# Shaping a minibinder for a PadR family regulator

The target is a PadR family transcriptional regulator from Bacillus, or possibly one domain of it. Its binding site combines a helical surface, rich in aromatic and nonpolar groups, with a highly charged loop.

Target sequence: MDIVEEIQLLKNKDMDQLTDPAYYILLSVLEARHGYAIMQYVEEISDGEFTVGPATLYTLVKKLEKANLVALLESGDDRRKTYKATEKGESILRSEIERRSRIVEHGKHAFQLLKEKEKSEKKER

The starting design is a 65-residue minibinder: MLTPKEEVEEDYRDALEFIAYFYADQYAFEHGLKLSNKEINRLAAEYFKILWAEAYEAVKRRQEQ

Modelled complex:
């Protein structure tokens, strides 16, 4: 495999994980929402840790749409663009939630082991 | 080969429309306004004109470099 093919493979590998802003945007469109409502939901559910401006939000939503994780919905005379997670988007989001849960448990377990080692060493005195 | 106007229409119009509606909805929310879809469309059109003009000037400057 030449260097160009290797670089292309690494770029495709990055599609297995969601960035935090993309994660929150995908959560926000499990039910259909328009742009400003997406921003409000992201800010609310993240307790203010994530805020996005409209240009950044547009770029991220279009990336998710291109990856077929989000779909644009249209309604009659309403030209306001409304977005909803696709079935693929829901599946990837569920996998991401599980991945993040495992990482948290790995961390908790490591600190529990350290705590138990410290108790054992203290007791031997 | 695209003129500045053609580049804005081809490459940025979709983004500008999205941002215009974002600002229209934001304005309505911040002022406690319950606007009809027709009223939101009208407000978004005003934002779009401003955004389009700004995009045009930005594209024009970039093309002249």
């Amino acid at each position: 495999m030449d260097i160009v093919e290797e670089i292309q493979l690494l770029k495709n590998k990055d599609m297995d994980q969601l960035t935090d802003p993309a994660y929150y945007i995908l959560l926000s469109v499990l039910e259909a929402r328009h742009g400003y409502a997406i921003m409000q939901y992201v800010e609310e559910i993240s307790d203010g840790e994530f805020t996005v401006g409209p240009a950044t939000l547009y770029t991220l939503v279009k990336k998710l749409e291109k990856a077929n994780l989000v779909a644009l919905l249209e309604s009659g005379d309403d030209r306001r663009k409304t977005y909803k997670a696709t079935e693929k988007g829901e599946s990837i989001l569920r996998s991401e939630i599980e991945r993040r849960s495992r990482i948290v448990e790995h961390g908790k377990h490591a600190f529990q082991l350290l705590k138990e080692k410290e108790k054992s060493e203290k007791k031997e005195r | 080969m695209l003129t500045p106007k053609e580049e804005v229409e081809e490459d940025y119009r979709d983004a500008l429309e999205f941002i215009a509606y974002f600002y229209a909805d934001q304005y309505a929310f911040e002022h406690g306004l319950k606007l009809s879809n027709k009223e939101i469309n009208r407000l978004a059109a005003e934002y779009f004109k401003i955004l389009w003009a700004e995009a045009y000037e930005a594209v024009k400057r970039r093309q002249e470099q």

A structure prediction model supplies every structure and binding outcome here, so none is measured.

The target's helical surface includes Gly35, Tyr36, Met39, Pro54, Leu57 and Tyr58, and its loop contains Asp77, Asp78, Arg79, Arg80 and Lys81. The binder lays its first helix across the site, with its second helix beside the loop. Each variant mutates the current lead, meaning the best binder design so far.

## The first helix and the helical surface

We begin with Phe18Tyr + Ile19Val + Tyr21Asp. Binder Phe18 nestles among target Gly35, Leu57, Tyr58 and Tyr83. Binder Ile19 touches target Pro54 and Ala55, and binder Tyr21 lies against target Arg79 and Arg80. With these mutations, the binder is predicted to bind far more loosely. No reliable pose emerges, so contacts cannot explain the loss, although a hydroxyl may be hard to bury at position 18.

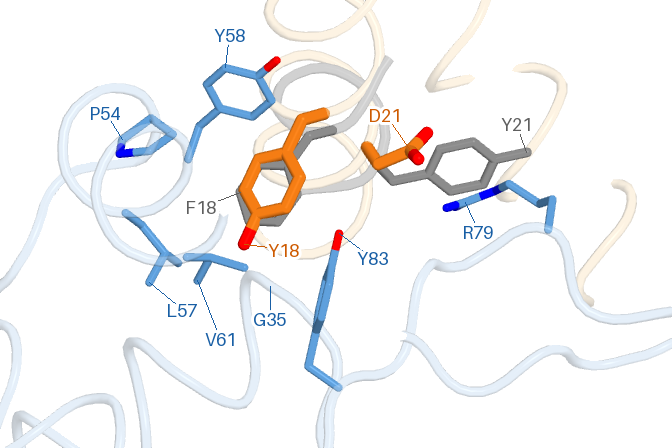
Phe18Tyr and Tyr21Asp near target Leu57, Tyr58 and Arg79, with old side chains in gray, new ones in orange and target residues in blue. Throughout, dashed lines are the polar contacts of just the one model drawn; the description keeps to bonds found in a majority of the models.

Gln26Lys + Phe29His changes two binder residues that rest on target Tyr36. Predicted engagement of the target stays about the same, and the starting design remains the lead. Both new side chains still touch that tyrosine, and His29 hydrogen-bonds to it and to target Gln40. Binder Glu17 also pairs with target Lys81. Exposed polar bonds compete with water, which may explain why they add so little.

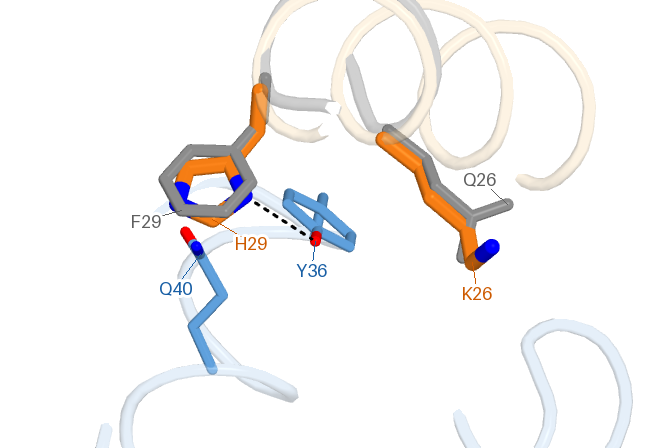
Phe29His and Gln26Lys beside target Tyr36 and Gln40.

Next comes Asp14Glu + Ala15Glu + Ile19Met + Phe22Ile. Binder Asp14 and Ala15 touch target Tyr58, and the aspartate also pairs with target Lys62 and Lys81. Binder Ile19 and Phe22 share target Pro54, with the ring extending over target Gly35, Tyr36, Met39 and Leu57. Assessed for binding, this variant is predicted to hold less strongly than the current lead. Glu14 misses target Lys81, Met19 misses target Ala55, and Ile22 misses target Leu57. These losses may add up.

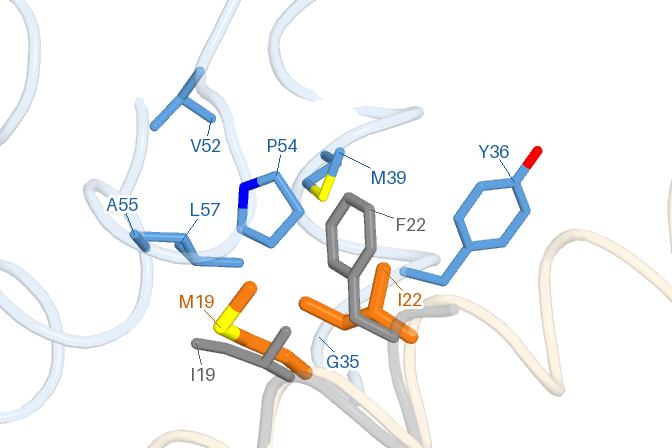
Phe22Ile and Ile19Met with target Tyr36, Met39, Pro54 and Leu57.

Phe18Leu + Ile40Met replaces the ring beside target Leu57 and Tyr58, along with a second-helix residue touching target Arg80. Introducing the pair sharply decreases predicted affinity. The binder cannot be placed with confidence. Leucine may fill the ring's space poorly, but its effect cannot be separated from that of Met40.

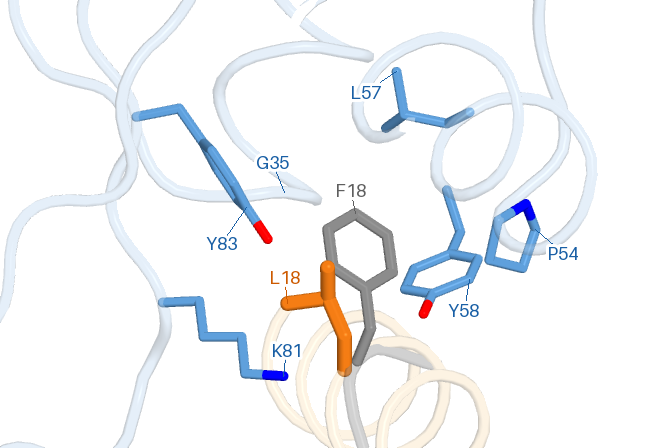
Phe18Leu, overlaid on the earlier design's pose, among target Leu57, Tyr58 and Tyr83.

In Ile19Met + Tyr21Lys + Phe22Gln + Asn37Asp, binder positions 19 and 22 start on the patch around target Pro54. Binder Tyr21 lies on the loop arginines, while Asn37, in the second helix, grazes target Asp78 and Arg80. For this combination, modelled binding is much looser. Gln22 hydrogen-bonds to the backbone of target Tyr36, and contacts appear near the target's N-terminus, but Lys21 scarcely reaches the loop. Trading two aromatic rings for polar side chains probably sacrifices useful packing.

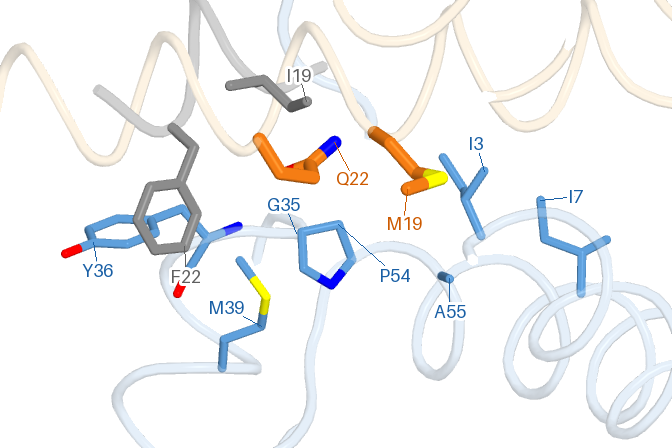
Phe22Gln and Ile19Met with target Ile3, Tyr36, Met39 and Pro54.

Phe22Tyr + Asp25Glu alters the ring covering target Met39 and Pro54, and an aspartate that hydrogen-bonds to target His34 and pairs with target Arg80. Predicted engagement wanes. Tyr22 keeps the same neighbours, while Glu25 keeps the salt bridge but loses the hydrogen bond. That loss, or the cost of burying a hydroxyl, could explain why even conservative mutations hurt here.

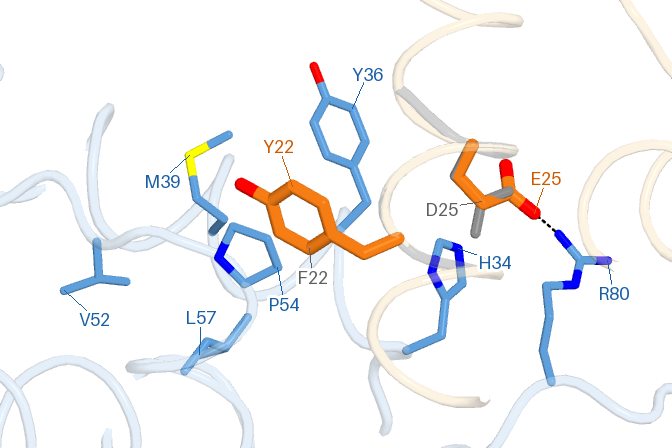
Phe22Tyr and Asp25Glu near target His34, Tyr36 and Arg80, with the old binder overlaid on the new pose.

## The edges of the helical surface and the loop arginines

Consider Ala15Lys + Phe29Asp + Phe48Glu + Trp52Phe. Binder Ala15 touches target Tyr58 and binder Phe29 touches target Tyr36, while the two second-helix aromatics make no lasting target contact. In the computed assessment, this variant binds more strongly than the current lead, and all four mutations carry forward.

Lys15 now also reaches target Ala55, Asp29 hydrogen-bonds to target Tyr36 and Gln40, and Glu48 forms a salt bridge with target Arg79. Phe52 stays off the interface. The new charge pair is a plausible contributor, especially since His29 made similar hydrogen bonds without benefit, but no mutation is tested alone.

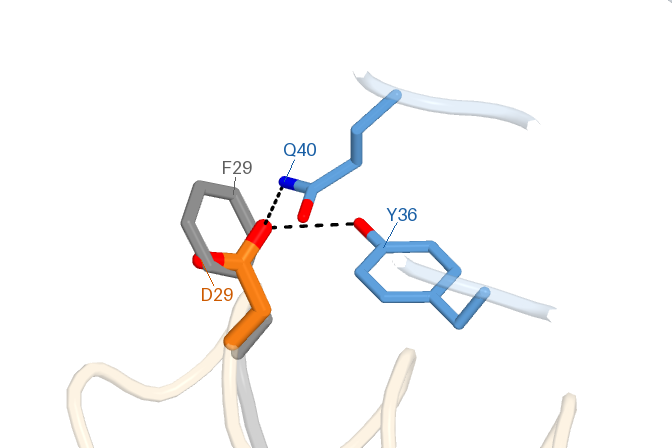
Phe29Asp beside target Tyr36 and Gln40.

Ile19Gln + Asp25Gln + Gln26Ile + Glu48Lys changes residues that contact target Pro54, Arg80, Tyr36 and Arg79, respectively. Introducing them greatly lowers predicted affinity. There is no dependable pose to inspect, but removing two acidic partners of the loop arginines, and making one of them positive, is a likely cause.

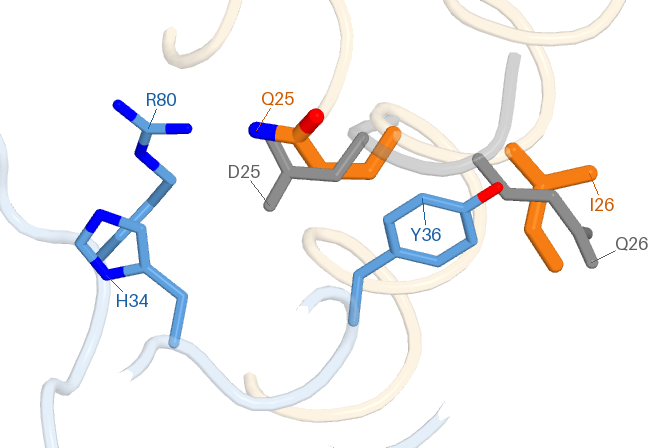
Asp25Gln and Gln26Ile near target His34, Tyr36 and Arg80.

Ile19Leu + Tyr21Pro changes the residue on target Pro54 and Ala55 and the ring on target Arg79 and Arg80. With this pair, the binder is predicted to bind more tightly, and it becomes the current lead.

Leu19 retains target Pro54, and Pro21 still touches both arginines. Binder Asn41 now hydrogen-bonds to the backbone of target Asp77 and Arg79, although a few contacts elsewhere disappear. Proline usually strains a helix, but here its compact ring may let the target loop settle against the second helix.

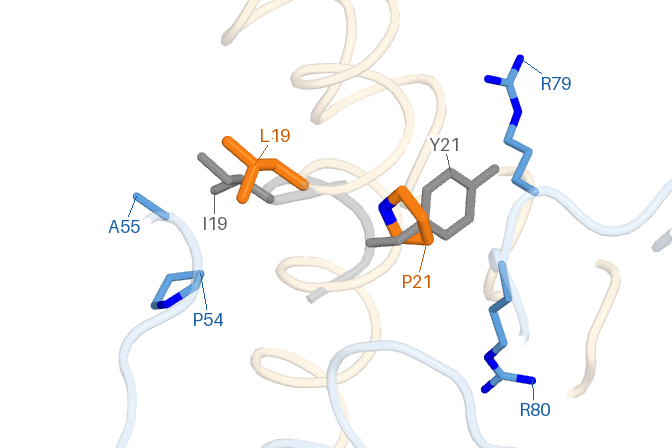
Tyr21Pro and Ile19Leu with target Pro54, Ala55, Arg79 and Arg80.

Now take Phe18Tyr + Phe22Met + Tyr23Ala + Ala44Pro. Binder Phe18 sits against target Leu57, Tyr58 and Tyr83, binder Phe22 and Tyr23 share target Pro54, and binder Ala44 meets target Arg79. Predicted engagement falls steeply, leaving no trustworthy pose. Altering three aromatic contacts while putting proline into the second helix could disturb both the interface and the fold.

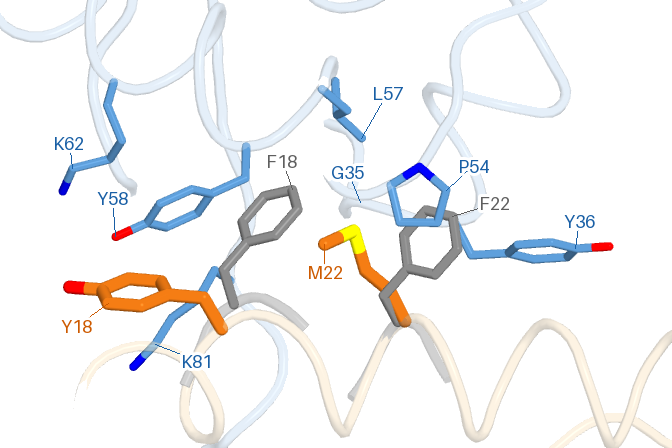
Phe18Tyr and Phe22Met near target Tyr36, Pro54, Leu57 and Tyr58.

Leu19Lys + Tyr23Glu replaces two side chains resting on target Pro54. When binding is computed, the variant holds less strongly than the current lead. Lys19 only brushes the proline, and Glu23 has no stable target contact. Proline's nonpolar ring offers nothing to pair with a charge, so it probably prefers hydrophobic cover.

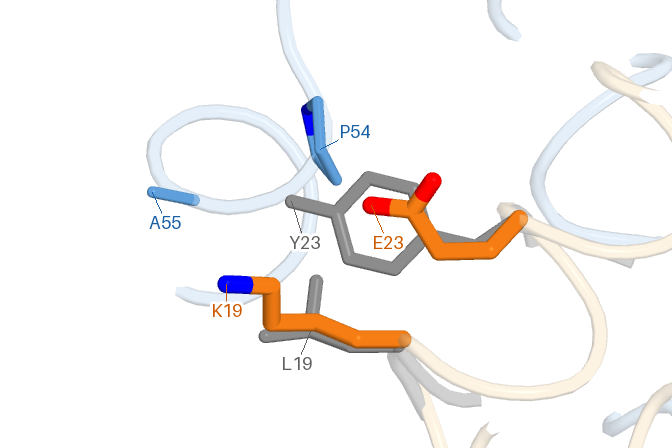
Leu19Lys and Tyr23Glu beside target Pro54 and Ala55.

## The charged loop and the centre of the site

In Phe22Ile + Gln26Arg + Asn37Lys, the old ring spans target Gly35, Tyr36, Met39, Pro54 and Leu57. The glutamine touches target Tyr36, and the asparagine skims target Asp78 and Arg80. Introducing these mutations increases predicted affinity, and all three join the current lead.

Lys37 forms a salt bridge with target Asp77 and lies against target Asp78, while Arg26 stays on target Tyr36. Ile22 covers less than the ring did, but binder Phe18 gains target Val61 and Lys81. Matching the loop's acidic end may drive the gain. Phe22Ile also appeared in an earlier losing variant, a reminder that a group's outcome cannot be assigned to each member.

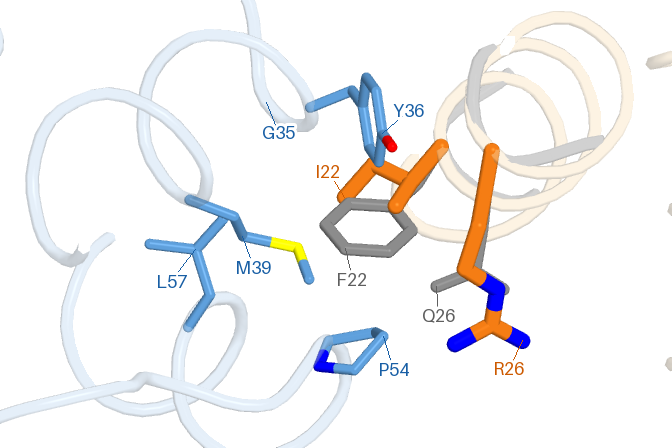
Phe22Ile and Gln26Arg with target Gly35, Tyr36, Met39 and Pro54.

Pro21Ser + Lys37Glu changes the binder's proline on the loop arginines and its lysine paired with target Asp77. For this pair, predicted binding is looser. Ser21 hardly reaches the arginines, and Glu37 loses the salt bridge and sits close to target Asp78. Repulsion between the acids and thinner packing both offer explanations.

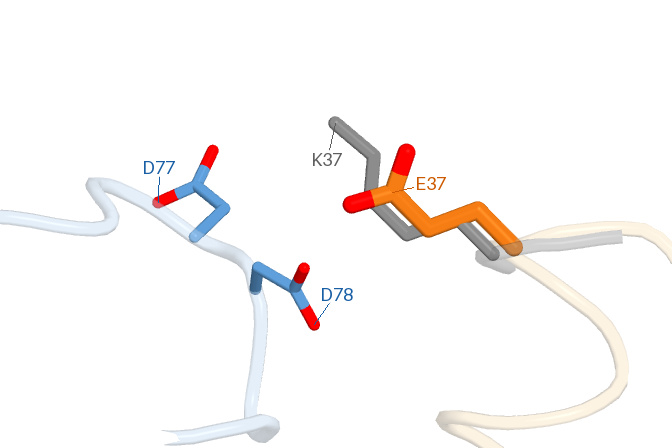
Lys37Glu beside target Asp77 and Asp78.

Leu19Met + Ala44Glu alters contacts with target Pro54 and Arg79, respectively. Modelled engagement weakens. Met19 touches target Pro54 and Ala55, but Glu44 merely grazes target Arg80, and binder Pro21 loses target Arg79. An acid near arginines need not form a salt bridge, and this longer side chain may instead disturb the loop's fit.

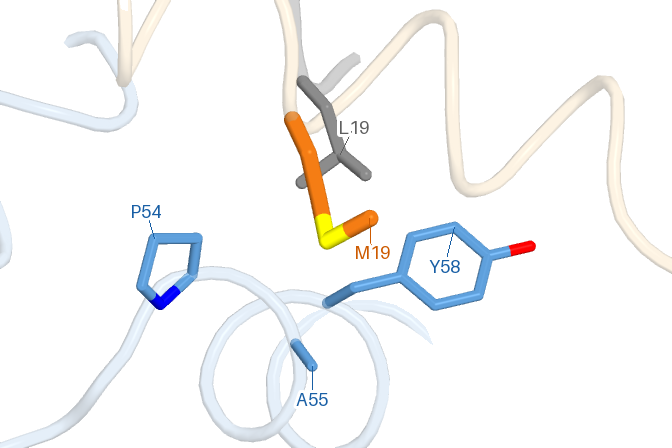
Leu19Met with target Pro54, Ala55 and Tyr58.

In Ile22Gln + Ile40Asp + Ala44Trp, binder Ile22 starts on target Gly35, Tyr36 and Pro54, binder Ile40 on target Arg80, and binder Ala44 on target Arg79. Assessed for binding, the variant is predicted to hold far less strongly than the current lead.

The new contacts look attractive: Gln22 bonds to the backbone of target Tyr36, Asp40 pairs with target Arg80, and Trp44 touches both arginines. Yet binder Phe18 and Pro21 lose some packing. The cost of burying polar groups and accommodating a bulky ring may outweigh the additions.

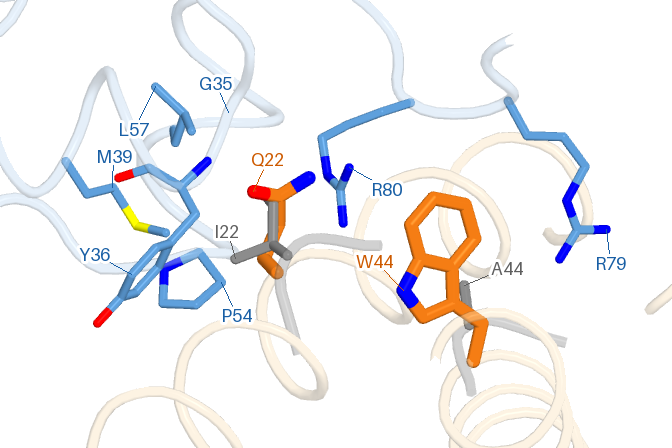
Ile22Gln and Ala44Trp with target Tyr36, Pro54, Arg79 and Arg80.

Next is Glu17Met + Ile22Val + Asp25Lys + Asp29Leu. Binder Glu17 skims the loop, and binder Ile22 occupies the central patch by target Pro54. Binder Asp25 pairs with target Arg80, and binder Asp29 bonds to target Tyr36 and Gln40. Introducing these mutations greatly reduces predicted affinity. Met17 stays peripheral and Val22 remains on the patch, but the aspartates' salt bridge and hydrogen bonds vanish, and binder Asn41 loses contacts with target Arg79. A positive charge at position 25 probably suits the nearby arginines poorly.

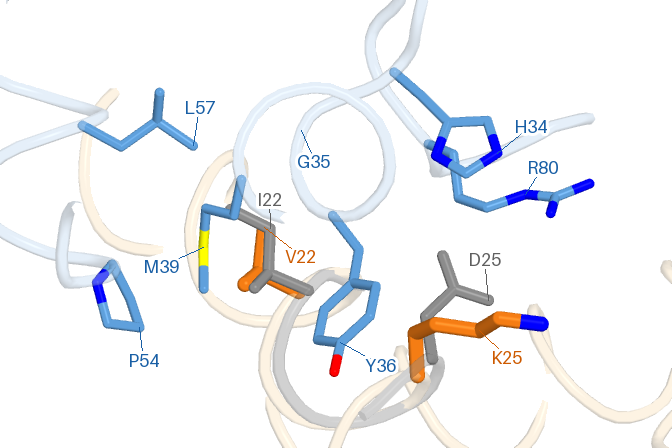
Ile22Val and Asp25Lys near target Tyr36, Met39, Pro54 and Arg80.

Lys15Ala + Leu19Ile + Ile22Phe + Lys37Asp restores three starting residues at positions touching target Tyr58 and the Pro54 patch, and changes the partner of target Asp77. Predicted engagement drops sharply. The restored residues recover their original contacts, while binder Phe18 loses target Val61 and Lys81. Asp37 pairs with target Arg80 but lies near target Asp78. Repulsion is again plausible, though the reversions may share responsibility.

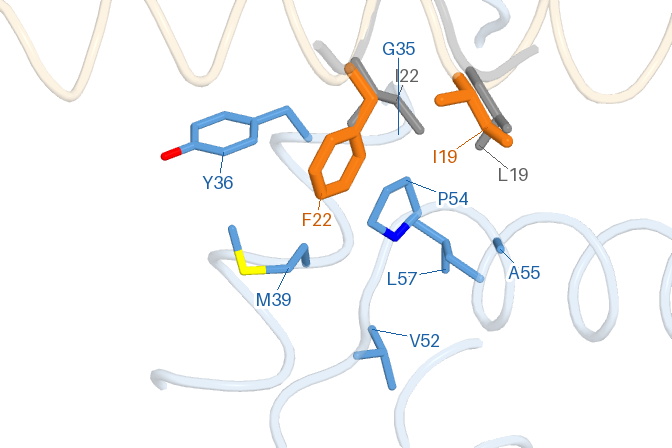
Ile22Phe and Leu19Ile with target Met39, Pro54, Ala55 and Leu57.

## The whole interface

The best design carries Ala15Lys + Ile19Leu + Tyr21Pro + Phe22Ile + Gln26Arg + Phe29Asp + Asn37Lys + Phe48Glu + Trp52Phe. It is predicted to bind far better than the starting design, with a confidently modelled interface.

Final sequence: MLTPKEEVEEDYRDKLEFLAPIYADRYADEHGLKLSKKEINRLAAEYEKILFAEAYEAVKRRQEQ

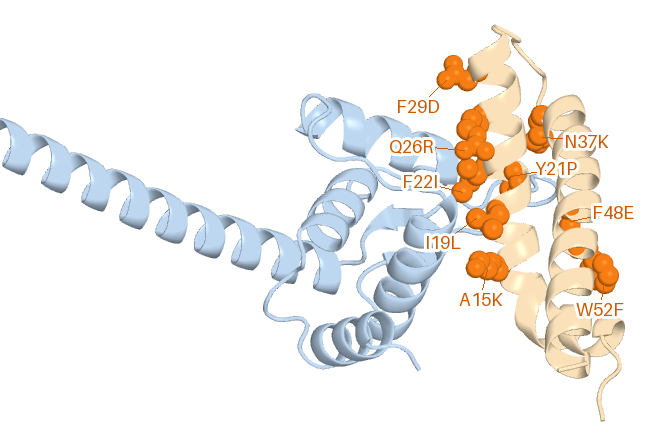
The final complex, with the target in pale blue, the binder in pale orange and side chains that differ from the start as orange spheres.

Because every variant combines mutations, preferences at single positions remain inferences. On the helical surface, the predictions favor a hydrophobic core: binder Phe18 against target Leu57, Tyr58 and Tyr83, with binder Leu19, Ile22 and Tyr23 around target Pro54. Polar residues flank this core, with binder Asp14 meeting target Tyr58 and Lys62, and binder Asp29 meeting target Tyr36 and Gln40. The binder's long Lys15 and Arg26 side chains lie against target Tyr58 and Tyr36, respectively.

At the loop, the predictions favor charges matched residue by residue: binder Asp25 for target Arg80, binder Glu48 for target Arg79, and binder Lys37 for target Asp77. The binder's compact Pro21 and Ala44 and nonpolar Ile40 support the arginines, while its Asn41 bonds to the loop backbone.

The predictions argue against replacing binder Phe18, putting polar or charged groups over target Pro54, or enlarging binder position 44. They also disfavor an acid at binder position 37 and a positive charge at binder position 25 or 48.